# Nanobody designs against a DUF5678 domain-containing protein from Chloroflexota

Target sequence: MYDIAERAEFIAKGQKVYEKLKGELEPAHEGEIVAIHPQSGDHFLGKSLNVADEKAFAKYPDQWLYFVRIGSPEATLPLKTW

Starting nanobody: QVQLQESGGGLVQAGGSLRLSCAASGTDYIILIMGWYRQAPGKERELVAGITSGGSARYADSVKGRFTISRDNAKNTVYLQMNSLKPEDTAVYYCAVVAEDTEPGGTWYEYWGQGTQVTVSS

The predicted pose of the binder on its target:
């Protein structure tokens, strides 16, 4: 999503899901990557961005995901699975 | 500051071939993903092909069997070999990369090329 307003709304939704998962993910998975599908609230863990992306692609091909480095709330990336 | 240098676009007859190149420079970050996207007039930008640093490649269904993506990690360069070109492949092709800062708490950066025109005449 390349529209600025759509991207901001997507990020906000993804951040809300992350906040709900935060207690489960921190500190147990600090430094790892979580891919969040904001529409469903699903999440996928990986030790790298590529691993999390592969897991998410299996269920949500060609869809935008919200990637977060766990424990680092400023380290985020909206990325379409490919 | 990653810089992307695209080349290889042009005009070609249907059935012909082109090879696109995109070199990434100016960073010590890991170039995690390199890919090609395209946008035809009046259409949305779409992924054509992507390849990870480990060599895993994926393709849009419309180009499978005709296009091959490859990567030279030593040169941080991605290539798209386009064979059996069709008029519907006419588009601006963009190189894009995802770079990773691997320091603790580090983030990702997306970089886009300026685009190169590919025109396939019938």
């Amino acid at each position: 999503m390349y529209d600025i307003a759509e991207r901001a709304e997507f990020i906000a939704k993804g951040q809300k899901v992350y906040e709900k998962l935060k207690g489960e993910l921190e500190p147990a998975h600090e430094g790892e990557i979580v891919a969040i599908h904001p529409q469903s609230g699903d999440h996928f863990l990986g030790k790298s961005l590529n691993v999390a992306d592969e897991k998410a692609f299996a269920k949500y091909p060609d869809q935008w995901l919200y990637f977060v480095r766990i424990g680092s709330p400023e380290a985020t990336l909206p990325l379409k699975t490919w | 500051q990653v810089q992307l240098q695209e080349s290889g676009g042009g005009l070609v007859q249907a059935g012909g071939s082109l090879r696109l190149s995109c070199a990434a420079s100016g960073t010590d970050y890991i170039i995690l993903i390199m890919g090609w996207y395209r946008q035809a007039p009046g259409k949305e930008r779409e992924l054509v092909a992507g390849i990870t640093s480990g060599g895993s490649a994926r393709y849009a269904d419309s180009v499978k069997g005709r296009f091959t993506i490859s990567r030279d990690n030593a040169k941080n360069t991605v290539y798209l070999q386009m064979n059996s070109l069709k008029p519907e492949d006419t588009a601006v092709y963009y190189c894009a990369v995802v770079a990773e800062d691997t320091e603790p708490g580090g983030t990702w950066y997306e970089y886009w090329g300026q685009g190169t025109q590919v025109t396939v005449s019938s």

The site on the target combines helix residues, including L49, N50, D53 and F57, with strand residues I33, F67 to R69 and A75 to K80. The terminal W82 also takes part, as do Y2 and R7 near the other end of the chain. Numbering is sequential along each chain and follows no antibody scheme.

In the starting binder, CDR3 sets W108 against a mostly hydrophobic patch, while E100 and G106 engage target R69. Binder residues I33, L47, T52 and R58 gather around target W82. All structures and binding effects here are computed predictions, not laboratory measurements. Each design is built from and compared with the template, the best design so far, which is initially the starting nanobody.

## Design 1: G50F, T107I, W108L

For this variant, predicted affinity falls sharply relative to the template. In the template, CDR2 residue G50 grazes target W82, CDR3 residue T107 rests on target A75, and W108 covers the hydrophobic patch. The variant has no reliable placement on the target, and the loss cannot be divided among its changes.

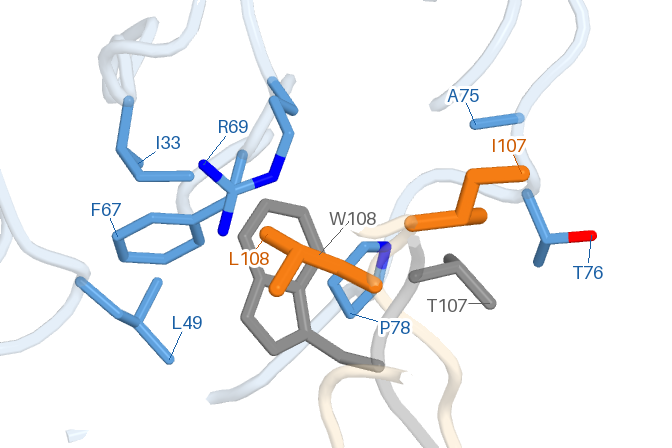
W108L and T107I, with old side chains in gray and new ones in orange, near target residues in blue, including I33, L49, F67 and A75. Each close-up shows one of several predicted models, with close polar atoms joined by dashes; the text follows the consensus of the predictions, so the two can differ.

## Design 2: L32Y, G50D, E100A

Note on L32Y, G50D and E100A: predicted binding goes far down. E100A removes the salt bridge to target R69, G50D puts a charge near target W82, and L32Y enlarges a CDR1 residue beside target L49 and N50. Any of these could contribute, but the complex is too uncertain to say which.

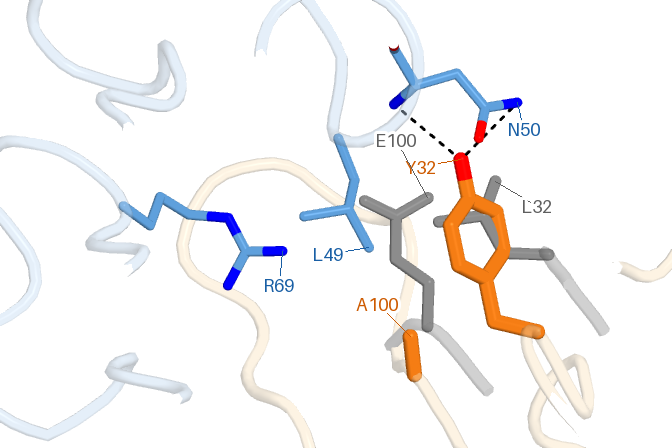
L32Y and E100A with target L49, N50 and R69.

## Design 3: G106S

When introduced into this binder, G106S impairs predicted binding. The backbone of G106 hydrogen-bonds to target R69, whereas serine only brushes target R69, S72 and A75. The binder shifts, losing the packing of T107 on target A75 and of W108 on target R69. New links from binder S53 to target N50 and from binder R58 to target D53 do not compensate. Glycine probably permits a loop shape that serine disfavors.

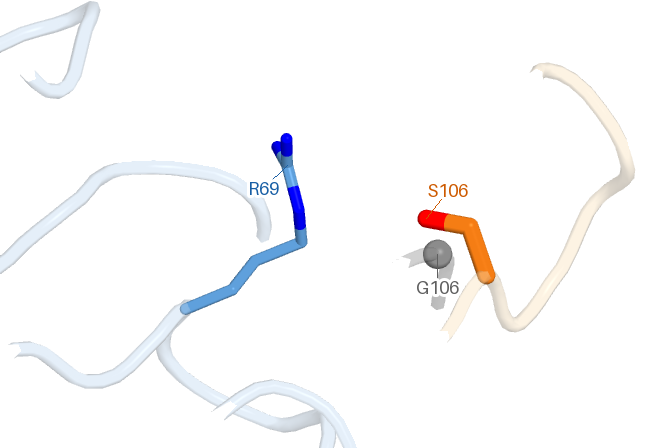
G106S beside target R69.

## Design 4: T107G, W108L, E110K

In terms of predicted binding, this set is a large step backward from the template. It trims the CDR3 side chains lying on target A75 and the hydrophobic patch, and reverses the charge of E110, which lightly touches target R7 and L79. Lysine could repel R7, but no dependable pose emerges to support that.

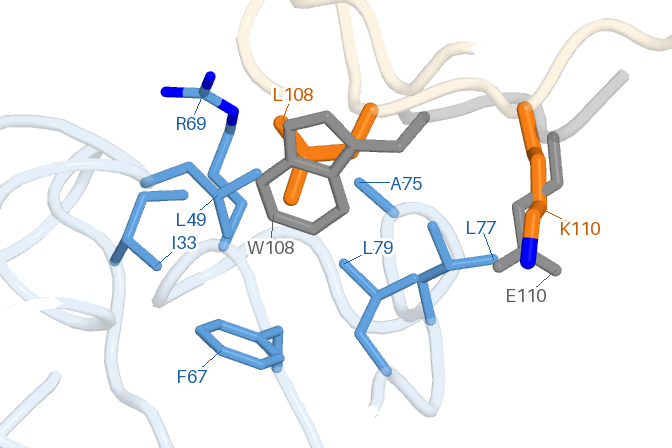
W108L and E110K among target residues including L49, F67, L77 and L79.

## Design 5: V98A

Introduced into this binder, V98A is a major setback for predicted binding. V98 in CDR3 makes only glancing contact with target L77 and L79, yet with alanine the binder has no convincing placement. The contacts do not explain so large a loss. Valine may support the base of the loop.

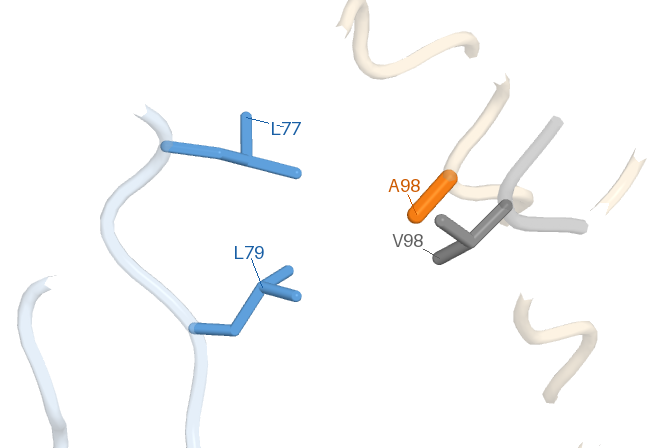
V98A near target L77 and L79.

## Design 6: I51W, R58A, E110F

For this variant, modelled affinity drops far below that of the template. R58 in CDR2 lies against target F57 and W82 and hydrogen-bonds to the W82 backbone, a role alanine cannot fill. I51W and E110F add large rings where contact is marginal. The resulting pose is uncertain, and no change is isolated.

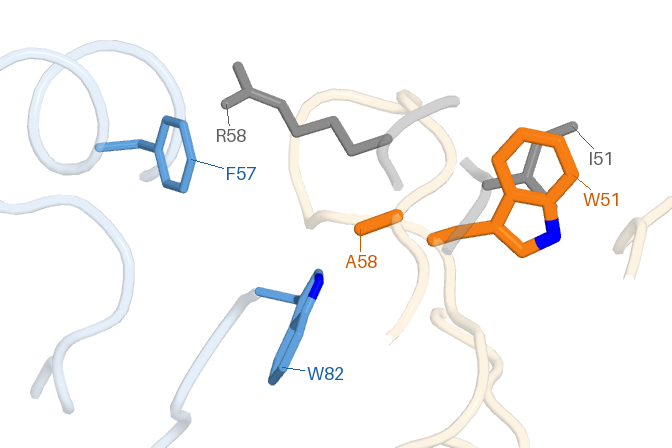
R58A and I51W with target F57 and W82.

## Design 7: W108L

Note on W108L alone: computed binding goes down steeply. The tryptophan spans target I33, L49, F67, V68, R69, A75, T76 and L77, and with leucine no trustworthy complex forms. Leucine is also hydrophobic, so the patch appears to need the breadth of the flat indole ring. This change could suffice to explain designs 1 and 4, although their other changes may do harm too.

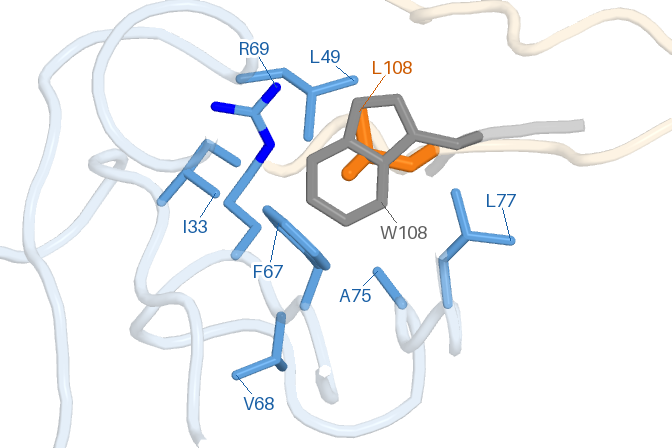
W108L against target I33, L49, F67, V68, R69, A75 and L77.

## Design 8: I33V, G50V, R58W

Together, these changes severely impair predicted binding. All three binder positions border target W82: I33 in CDR1 shrinks, G50 gains a branched side chain, and R58 trades its flexible, charged group for a rigid ring. Crowding around W82 is plausible, but the binder's position is unresolved.

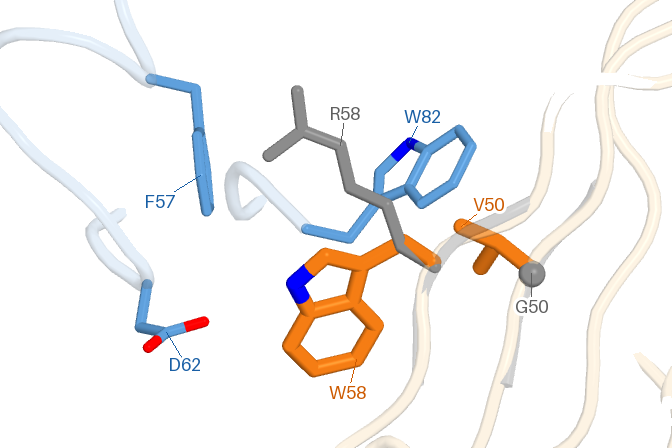
R58W and G50V, with the variant laid onto the template's pose, near target F57, D62 and W82.

## Design 9: G106W

In terms of expected binding, G106W is a long step back. The largest side chain replaces the glycine whose backbone bonds to target R69, and the binder no longer docks convincingly. Serine also hurts here, which suggests that the loop needs the small size or backbone freedom of glycine.

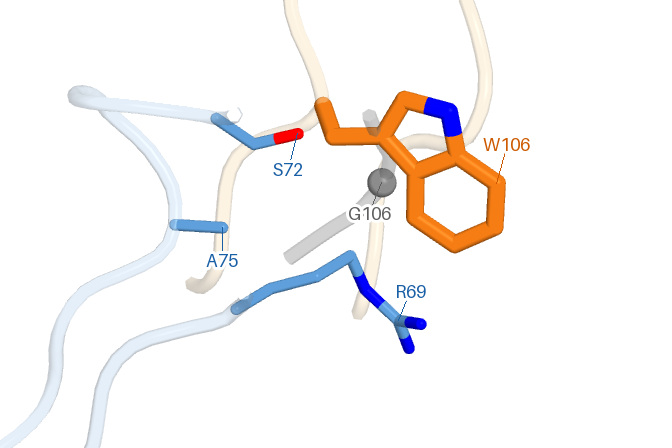
G106W with target R69, S72 and A75.

## Design 10: R58K, E100H, E110L

This combination is a heavy setback for modelled binding. Lysine keeps the charge of binder R58 but lacks its flat guanidinium group, which suits aromatic neighbors such as target F57 and W82. The other changes remove negative charges near target R69 and R7. Their separate effects are unknown, and the pose is unreliable.

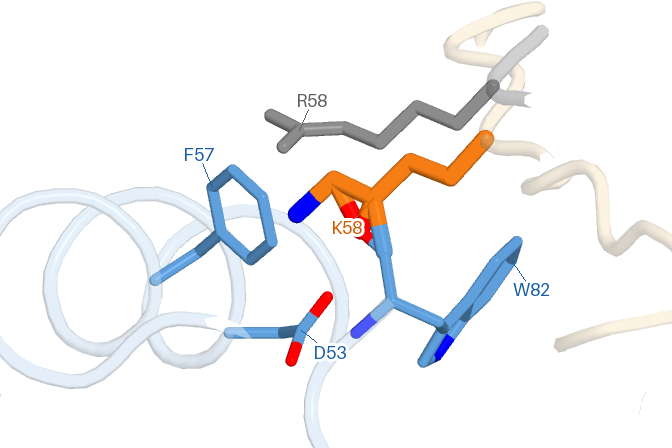
R58K with target D53, F57 and W82.

## Design 11: E110G

For the E110G variant, predicted affinity falls steeply. The glutamate's light contact with target R7 and L79 gives way to no consistent contact at all. The binder shifts and its T52 leaves target W82, although S53 gains a hydrogen bond to target N50 and R58 a salt bridge to target D53. The loss exceeds what the direct contacts suggest, so glycine may also loosen CDR3.

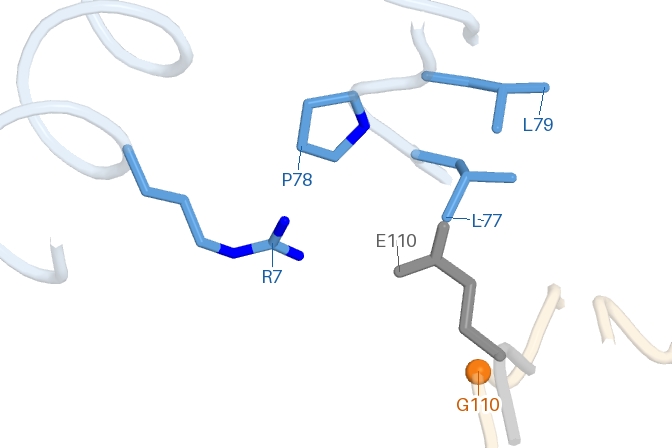
E110G near target R7, L77, P78 and L79.

## Design 12: T107G

Note on T107G: predicted binding goes down. Threonine sits against target A75, while glycine only skims target E74 and A75. The likely cost is that small packing surface, perhaps along with extra flexibility next to binder W108.

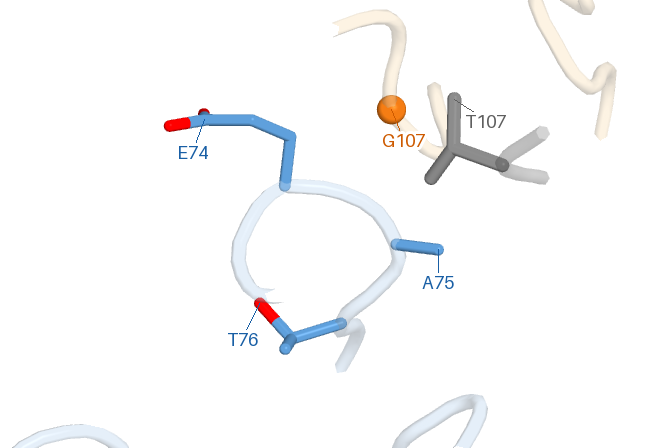
T107G with target E74, A75 and T76.

## Design 13: I33L

When introduced into this binder, I33L has essentially no effect on predicted binding. Leucine leans on target W82 as isoleucine does, consistent with their similar size and hydrophobicity. A salt bridge appears between binder R58 and target D53 without clear benefit. The starting nanobody remains the template.

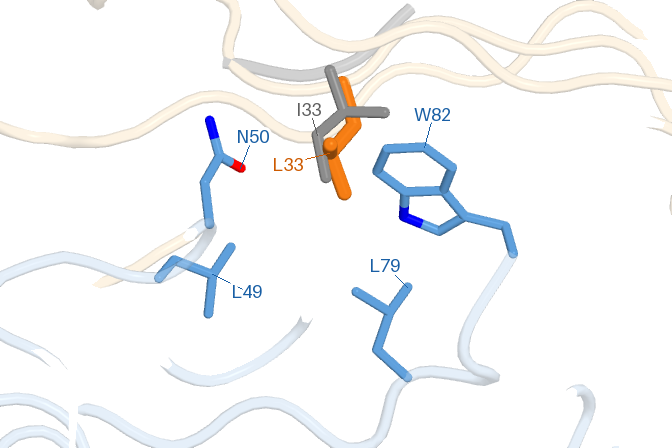
Binder change I33L with target L49, N50, L79 and W82.

## Design 14: R58F, E100Q, G106Y

In terms of computed binding, this set is a large step backward. Phenylalanine cannot supply the side-chain hydrogen bonding of R58 at target W82, glutamine lacks the charge that pairs with target R69, and tyrosine replaces the sensitive G106. With no credible pose, each remains only a possible cause.

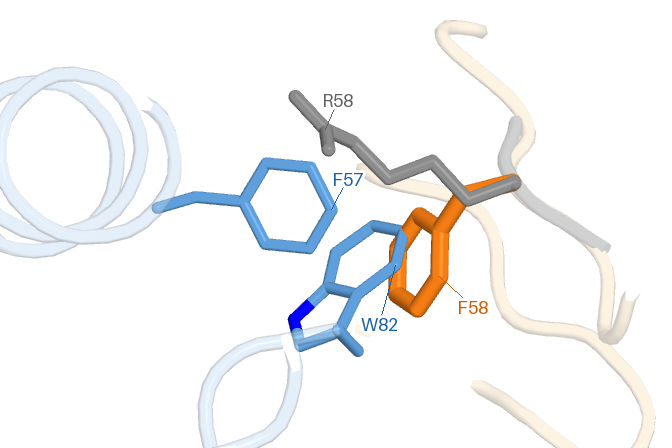
R58F, with the variant laid onto the template's pose, beside target F57 and W82.

## Design 15: L32N

Introduced into this binder, L32N is an improvement for predicted binding. Leucine at this CDR1 position hardly reaches target L49 and N50, whereas asparagine settles against L49. Binder R58 also gains the salt bridge to target D53, but that bridge appears in designs 3, 11 and 13 without a net gain. A compact polar side chain may simply fit this partly polar helix better. This design becomes the template.

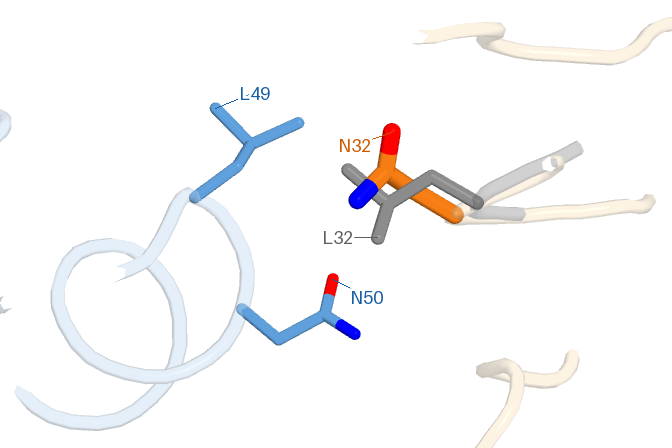
L32N beside target L49 and N50.

## Design 16: I33Y, I51Y, T52D

For this variant, predicted affinity rises relative to the L32N template. Where binder I33 rests only on target W82, tyrosine also reaches target L49, N50 and L79 and hydrogen-bonds to N50 and D53. A ring tipped with a hydroxyl suits this mix of hydrophobic and polar neighbors. Binder N32 gains hydrogen bonds to target N50, including one involving the backbone, while R58 loses its bridge to target D53.

In CDR2, position 51 stays at the fringe of target W82, and position 52 goes from packing on target N50 to faint contact with N50 and W82. The contacts point toward Y33, though this design alone cannot assign credit. All three changes join L32N in the template.

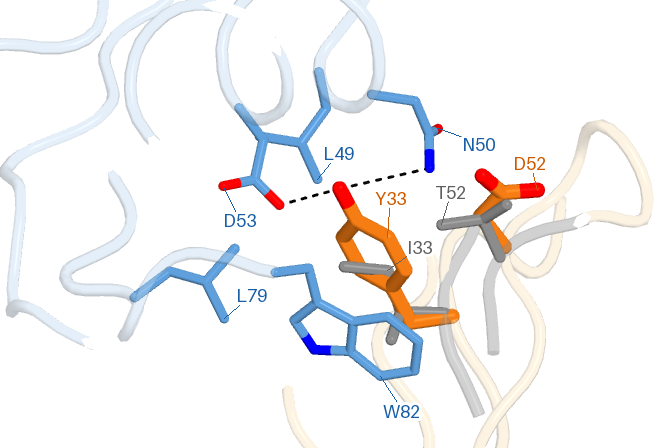
I33Y and T52D with target L49, N50, D53, L79 and W82.

## Design 17: G50S, R58S, E110K

Note on G50S, R58S and E110K: modelled binding goes down sharply. In the current template, E110 forms a salt bridge with target R7 and lies against target L77, so lysine would bring like charges together. R58S shortens a side chain that rests on target W82, and G50S adds one nearby. The binder cannot be placed with confidence, and the causes stay entangled.

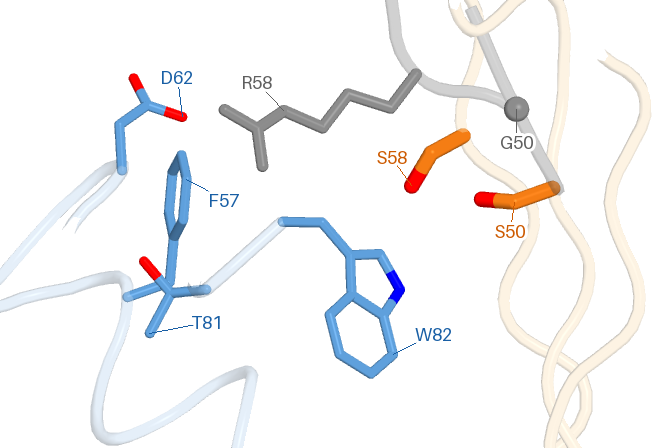
R58S and G50S near target F57, D62, T81 and W82.

## Design 18: Y33I

When introduced into this template, Y33I greatly impairs predicted binding. Isoleucine keeps contact with target L79 and W82 but gives up the packing on L49 and N50 and the hydrogen bonds to N50 and D53. Binder N32 also loses its bonds to target N50. Because Y51 and D52 remain, this reversal isolates Y33 as important in this template and suggests that it helps position N32.

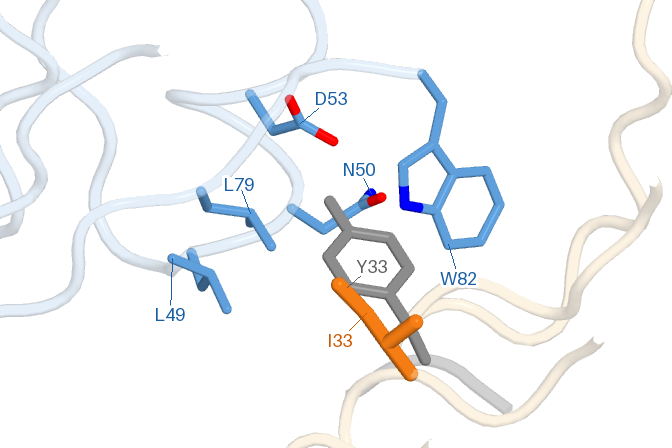
Y33I with target L49, N50, D53, L79 and W82.

## Design 19: V98T

In terms of predicted binding, V98T is neither a clear gain nor a clear loss. Both side chains lightly touch target L49, L77 and L79, though binder N32 loses a hydrogen bond to target N50. Threonine shares the branched shape of valine and alanine lacks it, so shape may matter more here than strict hydrophobicity. The template keeps V98.

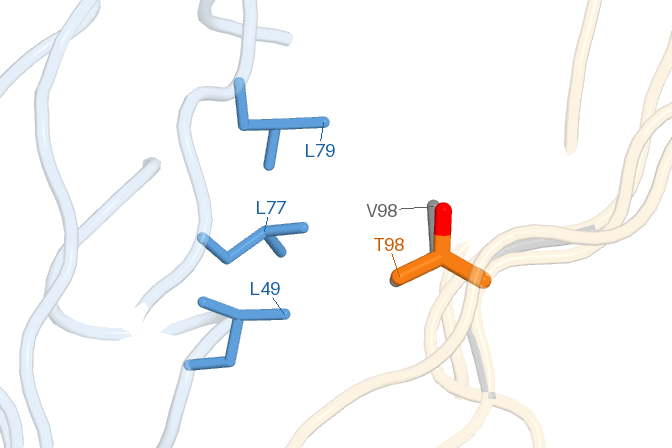
V98T near target L49, L77 and L79.

## The resulting nanobody: L32N, I33Y, I51Y, T52D

Design 16 is the best overall, with better predicted binding than the start and an interface modelled with moderate confidence.

Final sequence: QVQLQESGGGLVQAGGSLRLSCAASGTDYIINYMGWYRQAPGKERELVAGYDSGGSARYADSVKGRFTISRDNAKNTVYLQMNSLKPEDTAVYYCAVVAEDTEPGGTWYEYWGQGTQVTVSS

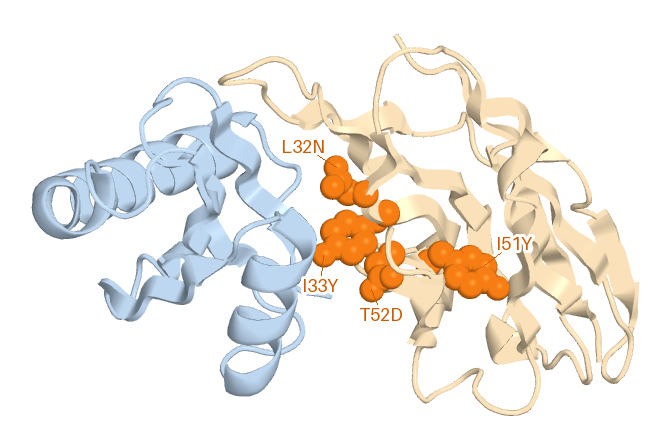
The whole final complex, with the target in pale blue, the binder in pale orange and side chains that differ from the start as orange spheres.

## What this target wants from a binder

The predictions favor two aromatic anchors. One is a broad tryptophan at binder position 108, lying across the patch around target I33, L49 and L77. The other is a tyrosine at position 33, which packs between target L49, L79 and W82 while hydrogen-bonding to N50 and D53. Beside it, asparagine is preferred to leucine at position 32.

In the rest of CDR3, the predictions favor glycine at 106, threonine at 107 against target A75, a small branched residue at 98, and glutamate at 110 facing target R7. They also support keeping E100 opposite target R69, and R58 and G50 by target W82, although these are changed only in combinations. Y51 and D52 have no separately established benefit. The framework contacts, Y37 and L47 with target W82 and R45 and W112 with target Y2, remain untested.

The predictions disfavor aliphatic replacements for either anchor, side chains at 106, and trimming at 98, 107 or 110, even where direct contact looks slight. An added salt bridge to target D53 is not by itself a sign of stronger predicted binding.